# Varying a nanobody against a DUF192 domain-containing protein

The target is a DUF192 domain-containing protein.

Target sequence: MGTWRNGIGSFTVEGRGEAVDLEIAASYGTRRRGLLGRDGIDGALLITPCSSVHTFRMRMTIDVAYLDRELRVLHVHTLKPGRLSRPRPRARHVLESGAGTMERWGIRPGARLTVETREKQEDR

Starting nanobody, numbered sequentially along the chain: QVQLQESGGGLVQAGGSLRLSCKASGINVKYSTMTWYRQAPGKERELVALIIDDGFTKTVDSVKGRFTISRDNVQNTVYLEMNNLKPEDTAVYYCNANDMLNGRVYWGQGTQVTVSS

The two are predicted to dock like this:
């Protein structure tokens, strides 16, 4: 597993050309926070390492994708606030976005993502 | 090496009480979502109770008011206090940890709870 840092970047779904804006949460604090306090997100948030999420205290319904070590989608679903996801032992990363967006981007089980990070971002 | 070790199960009469323990090693329960599940014969494993890293807890409706989840960060142990037990609580109880530090999930081996009438 490579070393991830807080920051921004983009992802693409293999076989599709559209790049999607990406926020990256890699530190414990940012991973714990996730999308807490938000009413929306334009792209997606990658939480890594991570294999399960909860939505307690969240203000928005989200789409969630669970990714294996190679960024292949294991499962995708929508979570309303106040939920706990099932344990997924093969998951290494979680992608979160606004409800309905992952279908639009073609994120479904078996899809593989490529992530590109932007250099020189400061950790917060 | 991460291990979750459940204990405290056994046979108890209806109306009785048990306290289950889940002792963790190799992870820190303080930084984890800790969950108790149960599985009755012929049924799917179901959520019973959870505690997240900030101490928020939730129990499912079928055990609300009877079961309490708690955490001892010094002993690195999570408990399920079960009161007013009923025959329908009979199941294998499993501890599960989602460790937020390493992003991995772990299961214990389970402990049997049997409630006789």
């Amino acid at each position: 597993m490579g070393t991830w840092r807080n920051g921004i970047g983009s992802f693409t779904v293999e076989g599709r050309g559209e790049a999607v804006d990406l926020e990256i949460a890699a530190s414990y604090g940012t991973r714990r926070r996730g999308l807490l306090g938000r009413d929306g997100i334009d792209g997606a948030l990658l939480i890594t390492p991570c294999s399960s999420v909860h939505t307690f205290r969240m203000r928005m319904t989200i789409d969630v994708a669970y990714l294996d070590r190679e960024l292949r989608v294991l499962h995708v679903h929508t979570l309303k606030p106040g939920r706990l996801s099932r344990p997924r032992p093969r998951a290494r990363h979680v992608l979160e976005s606004g409800a309905g967006t992952m279908e639009r981007w073609g994120i479904r089980p078996g899809a593989r993502l490529t992530v590109e990070t932007r250099e020189k971002q400061e950790d917060r | 090496q991460v291990q979750l070790q459940e204990s405290g199960g056994g046979l108890v009469q209806a109306g009785g009480s048990l306290r289950l323990s889940c002792k963790a090693s190799g992870i820190n329960v303080k930084y984890s979502t800790m969950t108790w599940y149960r599985q009755a014969p012929g049924k799917e494993r179901e959520l019973v109770a959870l505690i997240i890293d900030d101490g928020f807890t939730k129990t499912v409706d079928s055990v609300k008011g009877r079961f309490t989840i708690s955490r001892d960060n010094v002993q690195n142990t999570v408990y399920l206090e079960m009161n007013n037990l009923k025959p329908e609580d009979t199941a294998v109880y499993y501890c599960n940890a989602n460790d937020m530090l390493n992003g991995r999930v772990y299961w214990g081996q389970g402990t049997q709870v049997t409630v006789s009438s």

All structures and binding outcomes here came from computation, not from measurement.

## D53E/N96G/R104Y

The variant D53E/N96G/R104Y was predicted to diminish binding sharply relative to the starting nanobody. Asp53 in CDR2 had formed a hydrogen bond with target Tyr28 and a salt bridge with target Arg32, and the longer glutamate kept neither. In CDR3, Gly96 gave up the asparagine's packing on target Pro87, which framework Tyr37 also stopped touching.

Tyr104 replaced a positive charge beside target Arg92 with a hydrogen bond to it. That looked useful, but any benefit was apparently outweighed.

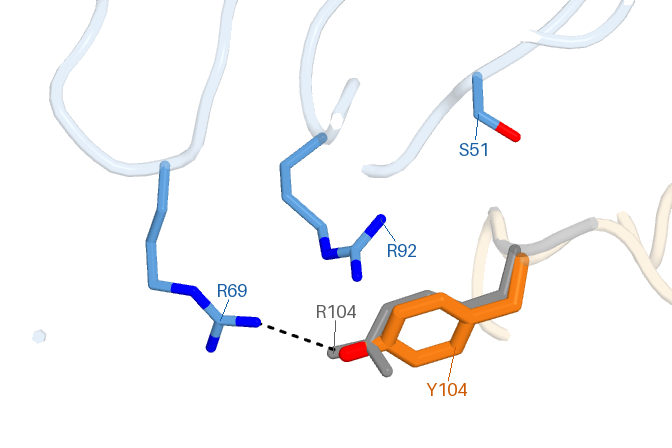
R104Y near target Ser51, Arg69 and Arg92, with the old side chain in gray, the new one in orange and target residues in blue. The close-ups each come from a single predicted structure, whose polar contacts are dashed; the description keeps to bonds found in a majority of the models.

## L50I/L101M/G103S

For L50I/L101M/G103S, the predicted effect was strongly negative. Ile50 in CDR2 packed on target Phe56 and Leu84, just as leucine had. In CDR3, Met101 stayed against target Tyr28 but lost the backbone hydrogen bond to target Arg31. Ser103 reached target Pro49 while giving up glycine's backbone-to-backbone bond with target Ser51.

The nanobody's Tyr37 and Asn96 also left target Pro87, suggesting that these modest changes had shifted the wider fit.

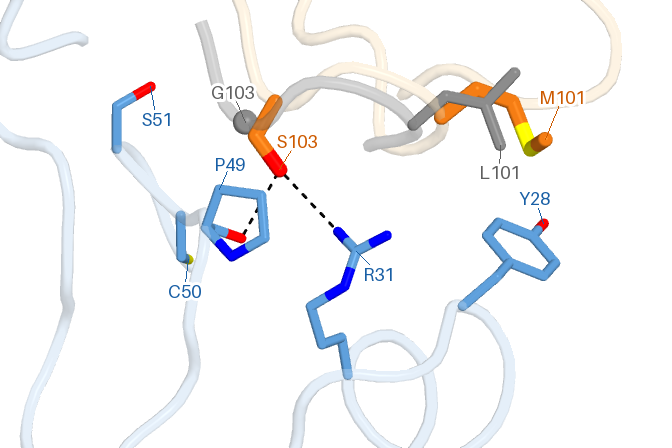
G103S and L101M with target Tyr28, Arg31, Pro49, Cys50 and Ser51.

## N102R/R104S

The CDR3 pair N102R/R104S was expected to hurt binding. Position 102 only grazed target Pro49, whether asparagine or arginine. Ser104 removed the like-charge pairing with target Arg92, but also the packing against it. Nearby, Leu101 and Gly103 lost backbone hydrogen bonds to the target. Moving the positive charge along the loop may have disturbed it without supplying a new attraction.

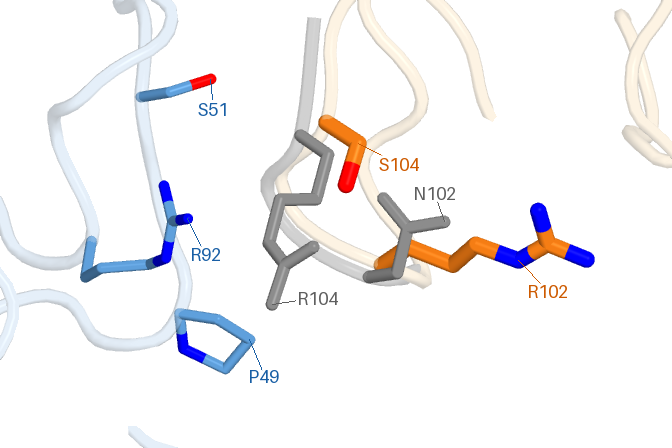
R104S and N102R beside target Pro49, Ser51 and Arg92.

## N98S/N102T/V105I

Also within CDR3, N98S/N102T/V105I was predicted to improve binding, and it became the current lead. Asn98 had hydrogen-bonded to the backbone of target Ser52, and the shorter Ser98 bonded to that residue too. Thr102 remained peripheral. Val105 had rested on target Pro87 and Pro89, whereas Ile105 packed on target Ser51, Pro87 and Arg88.

The larger hydrophobic side chain plausibly filled the space between these target loops better, although it was not tested alone. The gain came despite the loss of Asn96's packing and Gly103's backbone-to-backbone bond.

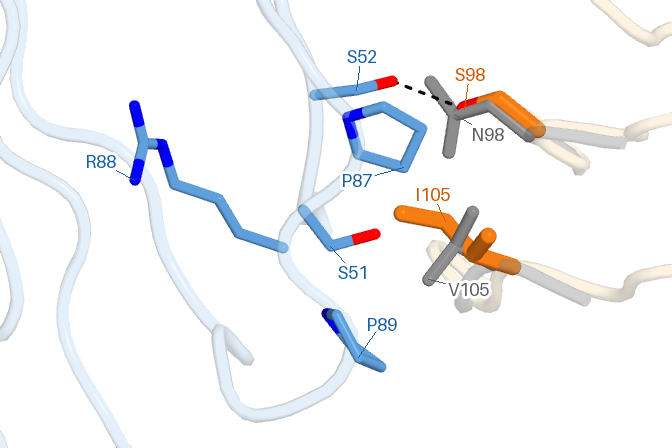
V105I and N98S among target Ser51, Ser52, Pro87, Arg88 and Pro89.

## Y31F/D54L/S98Q

The calculation heavily disfavored Y31F/D54L/S98Q against the current lead. It produced no reliable complex, so only the old contacts offered clues. Tyr31 in CDR1 had packed on target Tyr28, Asp54 in CDR2 had formed a salt bridge with target Arg57, and Ser98 had bonded to target Ser52. Leucine could not replace that charge pairing, and glutamine may have been too long for the serine's place.

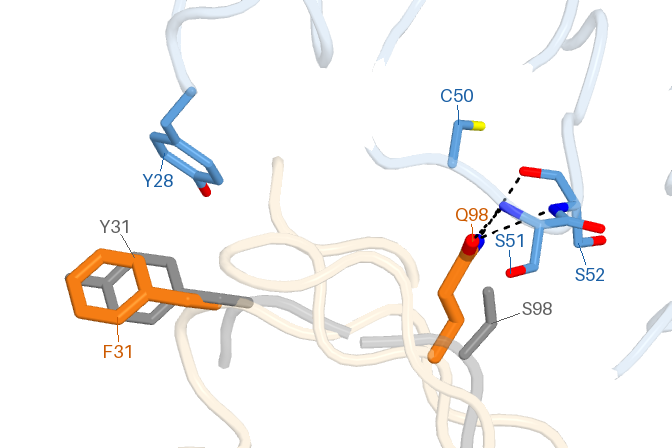
S98Q and Y31F with target Tyr28, Cys50, Ser51 and Ser52.

## I52L/G103A

I52L/G103A was predicted to boost binding and took over as the current lead. In CDR2, Ile52 had touched target His54 and Phe56, while Leu52 kept only the histidine. Ala103 retained glycine's backbone hydrogen bond to target Ser51, added another to target Arg92, and packed on target Pro49 and Cys50.

A methyl group can fill a shallow hollow while making a loop less flexible. The new contacts pointed toward alanine as the helpful change, though the pair was only judged together.

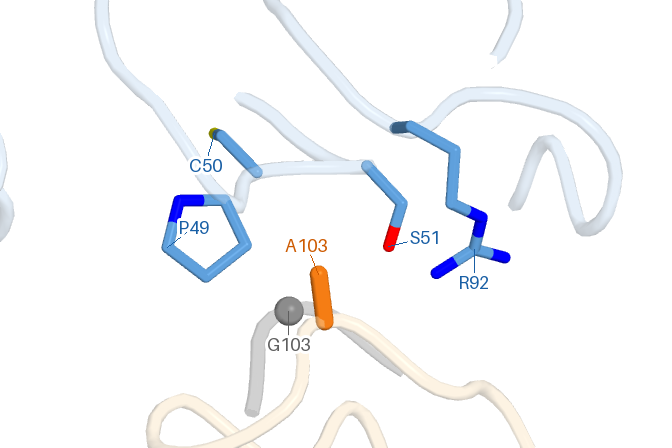
G103A next to target Pro49, Cys50, Ser51 and Arg92.

## L50F/N96S/M100F

A large negative effect was predicted for L50F/N96S/M100F, and no dependable binding arrangement emerged. Leu50 had packed on target Phe56 and Leu84. Met100 in CDR3 had lain against Tyr28 and Arg32 in the target's helix, with its backbone bonded to target Arg31. Asn96 had been only marginally involved. Rigid aromatic rings may have fitted poorly where the more adaptable aliphatic side chains had sat.

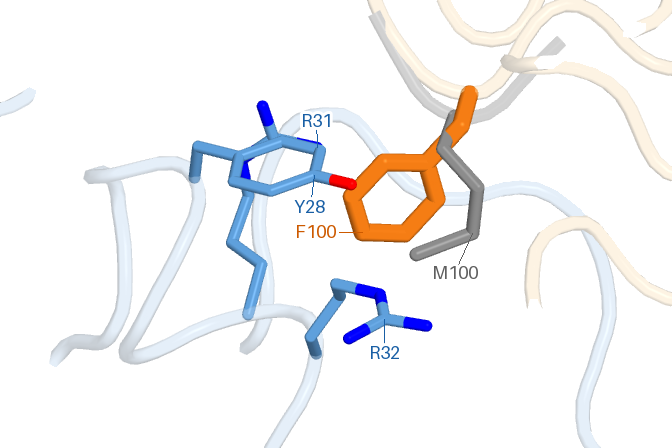
M100F beside target Tyr28, Arg31 and Arg32.

## L50W/I105A

L50W/I105A was expected to hurt binding substantially. Trp50 kept leucine's contact with target Leu84 but lost target Phe56, so extra bulk bought no extra coverage. Ala105 made no lasting contact where isoleucine had packed on target Pro87 and Arg88. Hydrogen bonds from Ser98 to target Ser52 and from Ala103 to target Arg92 also disappeared, perhaps because CDR3 had lost a hydrophobic support.

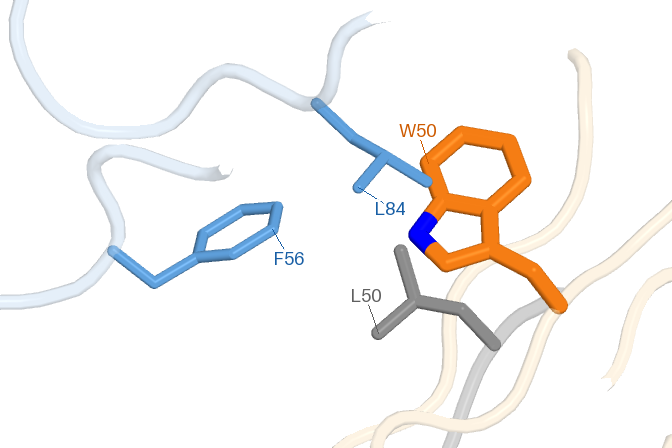
L50W with target Phe56 and Leu84.

## Y31M/D53Y/T102L

The combination Y31M/D53Y/T102L was predicted to impair binding severely. Met31 still packed on target Tyr28, and Leu102 found no stable partner. Tyr53 packed on target Arg32 and bonded to its backbone, but sacrificed aspartate's salt bridge and its hydrogen bond to target Tyr28. The nanobody's Leu101 left that tyrosine too.

Together with the earlier glutamate variant, this suggested that position 53 needed both a negative charge and a short reach.

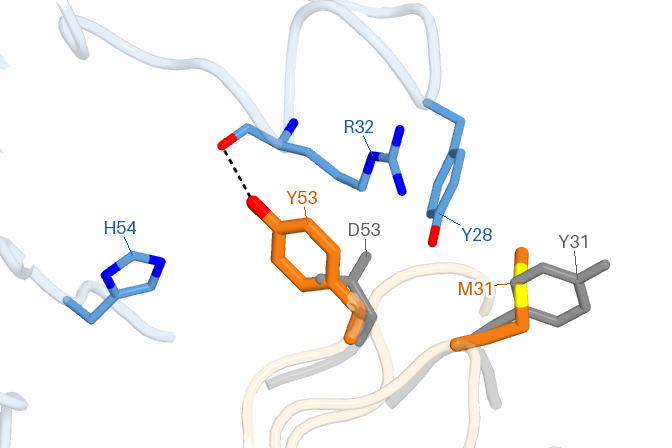
D53Y and Y31M near target Tyr28, Arg32 and His54.

## Y31R/D54F/F56W

Y31R/D54F/F56W fared much worse in the calculation, which could not place it on the target with confidence. Arg31 replaced the tyrosine that had packed on target Tyr28, bringing positive charge toward an arginine-rich helix. Phe54 removed the acidic partner of target Arg57. The nanobody's Phe56, which had rested on the target's Phe56 and Arg57, became a bulkier tryptophan. Any of these could have contributed.

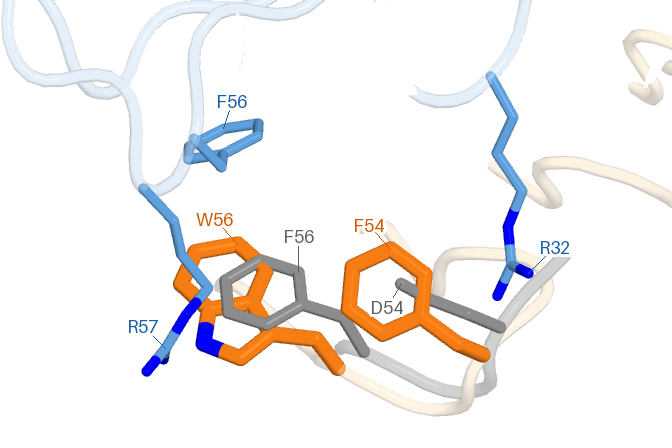
F56W and D54F with target Arg32, Phe56 and Arg57.

## M100Q/A103G/I105Q

In CDR3, M100Q/A103G/I105Q was predicted to diminish binding greatly. Gln100 preserved methionine's contacts with target Tyr28 and Arg31, but not Arg32. Returning to Gly103 erased the packing on target Pro49 and Cys50 and the bond to target Arg92. Gln105 hydrogen-bonded to target Ser51 and stayed on Pro87, but let go of Arg88.

Polar groups must shed water to form interface hydrogen bonds, so the new bonds may have been poor compensation for lost nonpolar packing.

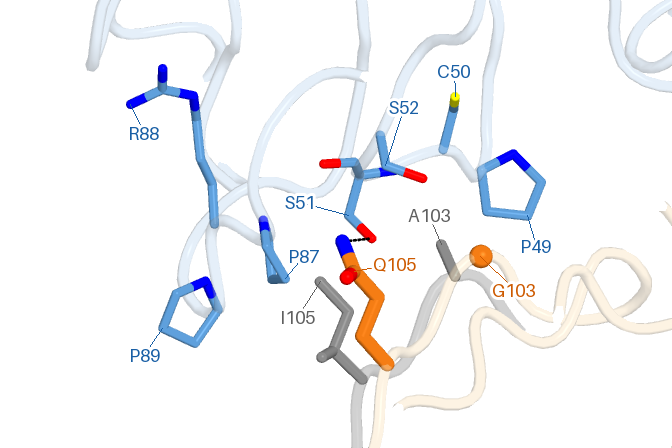
I105Q and A103G among target Pro49, Cys50, Ser51, Ser52, Pro87, Arg88 and Pro89.

## Y31F/T102D/R104L

The predicted effect of Y31F/T102D/R104L was strongly negative, with no trustworthy model of the complex. Phe31 kept the ring that had packed on target Tyr28 but lacked the hydroxyl. Asp102 put a charge where threonine had only skimmed target Pro49 and Arg92. Leu104 removed the like charge beside target Arg92 without offering a polar partner. The old contacts did not explain so large a drop.

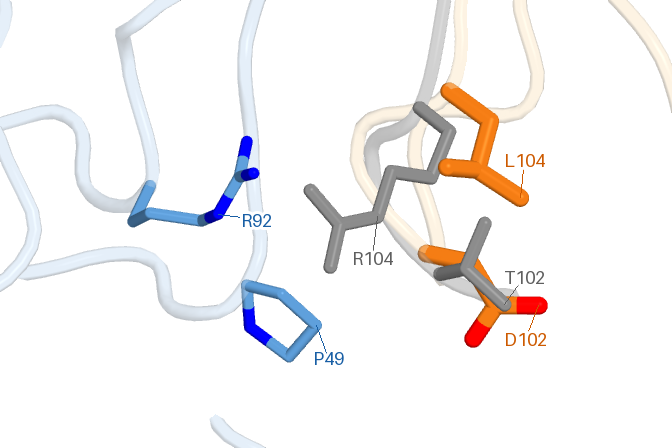
R104L and T102D beside target Pro49 and Arg92.

## T33I/D54E/R104D

The calculation favored T33I/D54E/R104D, making it the current lead. Thr33 in CDR1 had made no consistent contact, whereas Ile33 packed on the nonpolar target Leu84. Glu54 kept aspartate's salt bridge with target Arg57 and, being longer, also packed on target Arg32. Asp104 turned the like-charge encounter with target Arg92 into a salt bridge.

Each substitution added a chemically sensible contact, so none could take sole credit. The nanobody's Phe56 lost its packing on target Arg57 along the way.

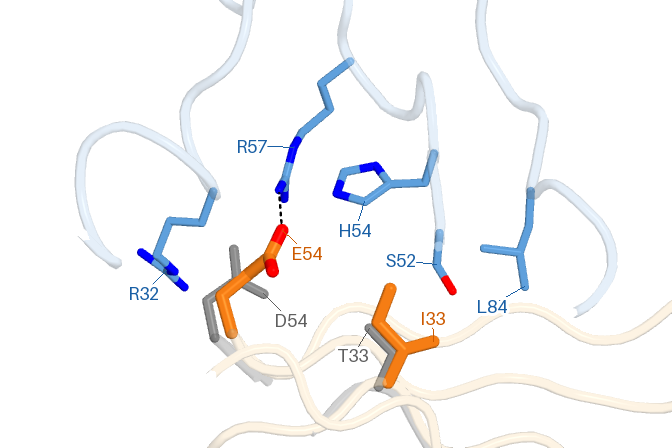
D54E and T33I with target Arg32, Ser52, His54, Arg57 and Leu84.

## L52D/S98A/L101F

L52D/S98A/L101F was predicted to impair binding markedly, and its position on the target was uncertain. Asp52 put a charge where leucine had packed on target His54, possibly at a cost in lost hydration. Ala98 lacked the hydroxyl that had bonded to target Ser52. Phe101 introduced a larger ring where leucine had met target Tyr28. Their separate effects could not be resolved.

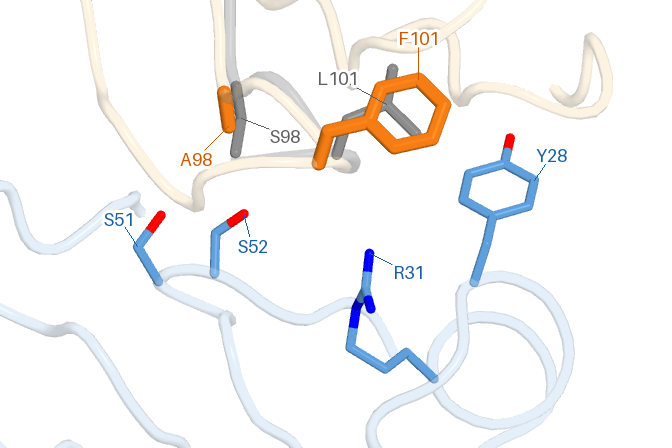
L101F and S98A near target Tyr28, Arg31, Ser51 and Ser52.

## L101H/A103V/D104W

L101H/A103V/D104W was expected to hurt binding badly, and it too yielded no convincing complex. Histidine made the contact with target Tyr28 more polar, while tryptophan removed the acid paired with target Arg92. Branched Val103 may have crowded the spot by target Pro49 and Cys50 where alanine had fitted.

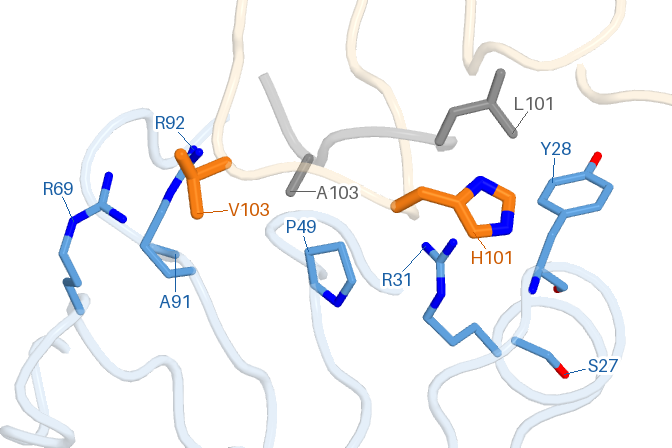
A103V and L101H, laid onto the earlier design's pose, with target Ser27, Tyr28, Arg31, Pro49, Arg69, Ala91 and Arg92.

## S98I/L101V

For S98I/L101V, the predicted effect was negative. Val101 still packed on target Tyr28. Ile98 traded serine's hydrogen bond to target Ser52 for packing on target Pro87. Although Ile105 gained contacts, framework Tyr37 and Trp107 both left that proline, and Ile33 left target Leu84. The bulkier residue at 98 may have displaced established packing as it made its own.

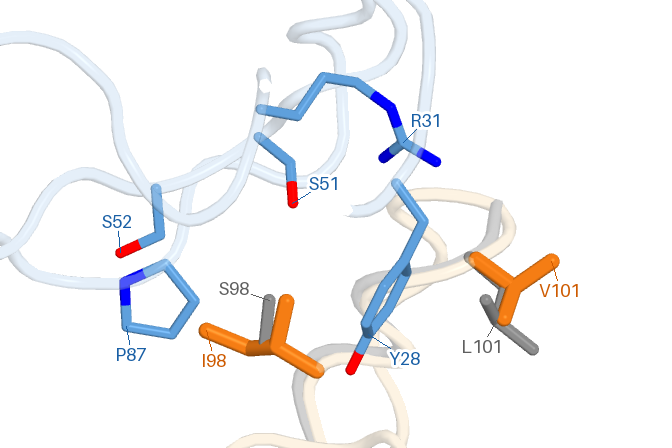
L101V and S98I with target Tyr28, Arg31, Ser51, Ser52 and Pro87.

## The best design overall

The lead established by T33I/D54E/R104D finished best, carrying N98S/N102T/V105I and I52L/G103A from earlier variants. It was predicted to bind far better than the starting nanobody, with a confidently modelled interface.

Final sequence: QVQLQESGGGLVQAGGSLRLSCKASGINVKYSIMTWYRQAPGKERELVALILDEGFTKTVDSVKGRFTISRDNVQNTVYLEMNNLKPEDTAVYYCNASDMLTADIYWGQGTQVTVSS

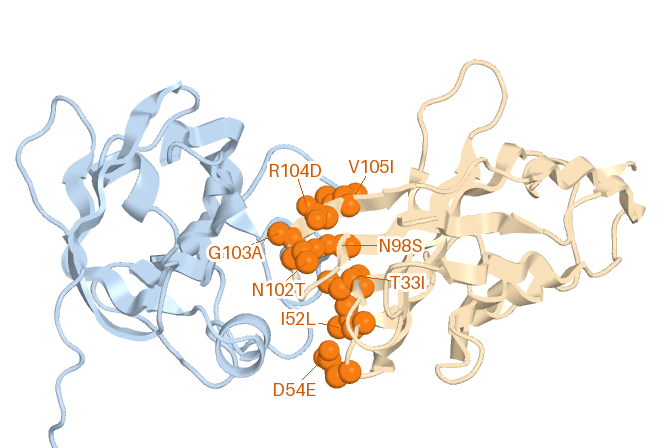
The whole final complex, with the target in pale blue, the nanobody in pale orange and side chains that differ from the start as orange spheres.

## What this target wants from a binder

The predictions favored acidic residues facing the target's arginines: a short Asp53 for Arg32, Asp or Glu at 54 for Arg57, and Asp104 for Arg92. They also favored a small, polar Ser98 bonding to target Ser52, and Ala103 nestled against target Pro49 and Cys50.

Well-sized hydrophobic side chains carried the rest of the modelled interface. The nanobody's Tyr31, Met100 and Leu101 gathered around target Tyr28. Its Ile33, Leu50, Leu52 and Phe56 covered the patch formed by target His54, Phe56 and Leu84, with Lys58 alongside. Tyr37, Ile105 and Trp107 surrounded target Pro87.

The calculations argued against removing the acids, putting large aromatics at 50, 100 or 101, enlarging Ser98 or Ala103, and making Ile105 small or polar. Because substitutions were always tested in groups, these preferences were inferred from combinations and remain unproven for any single position.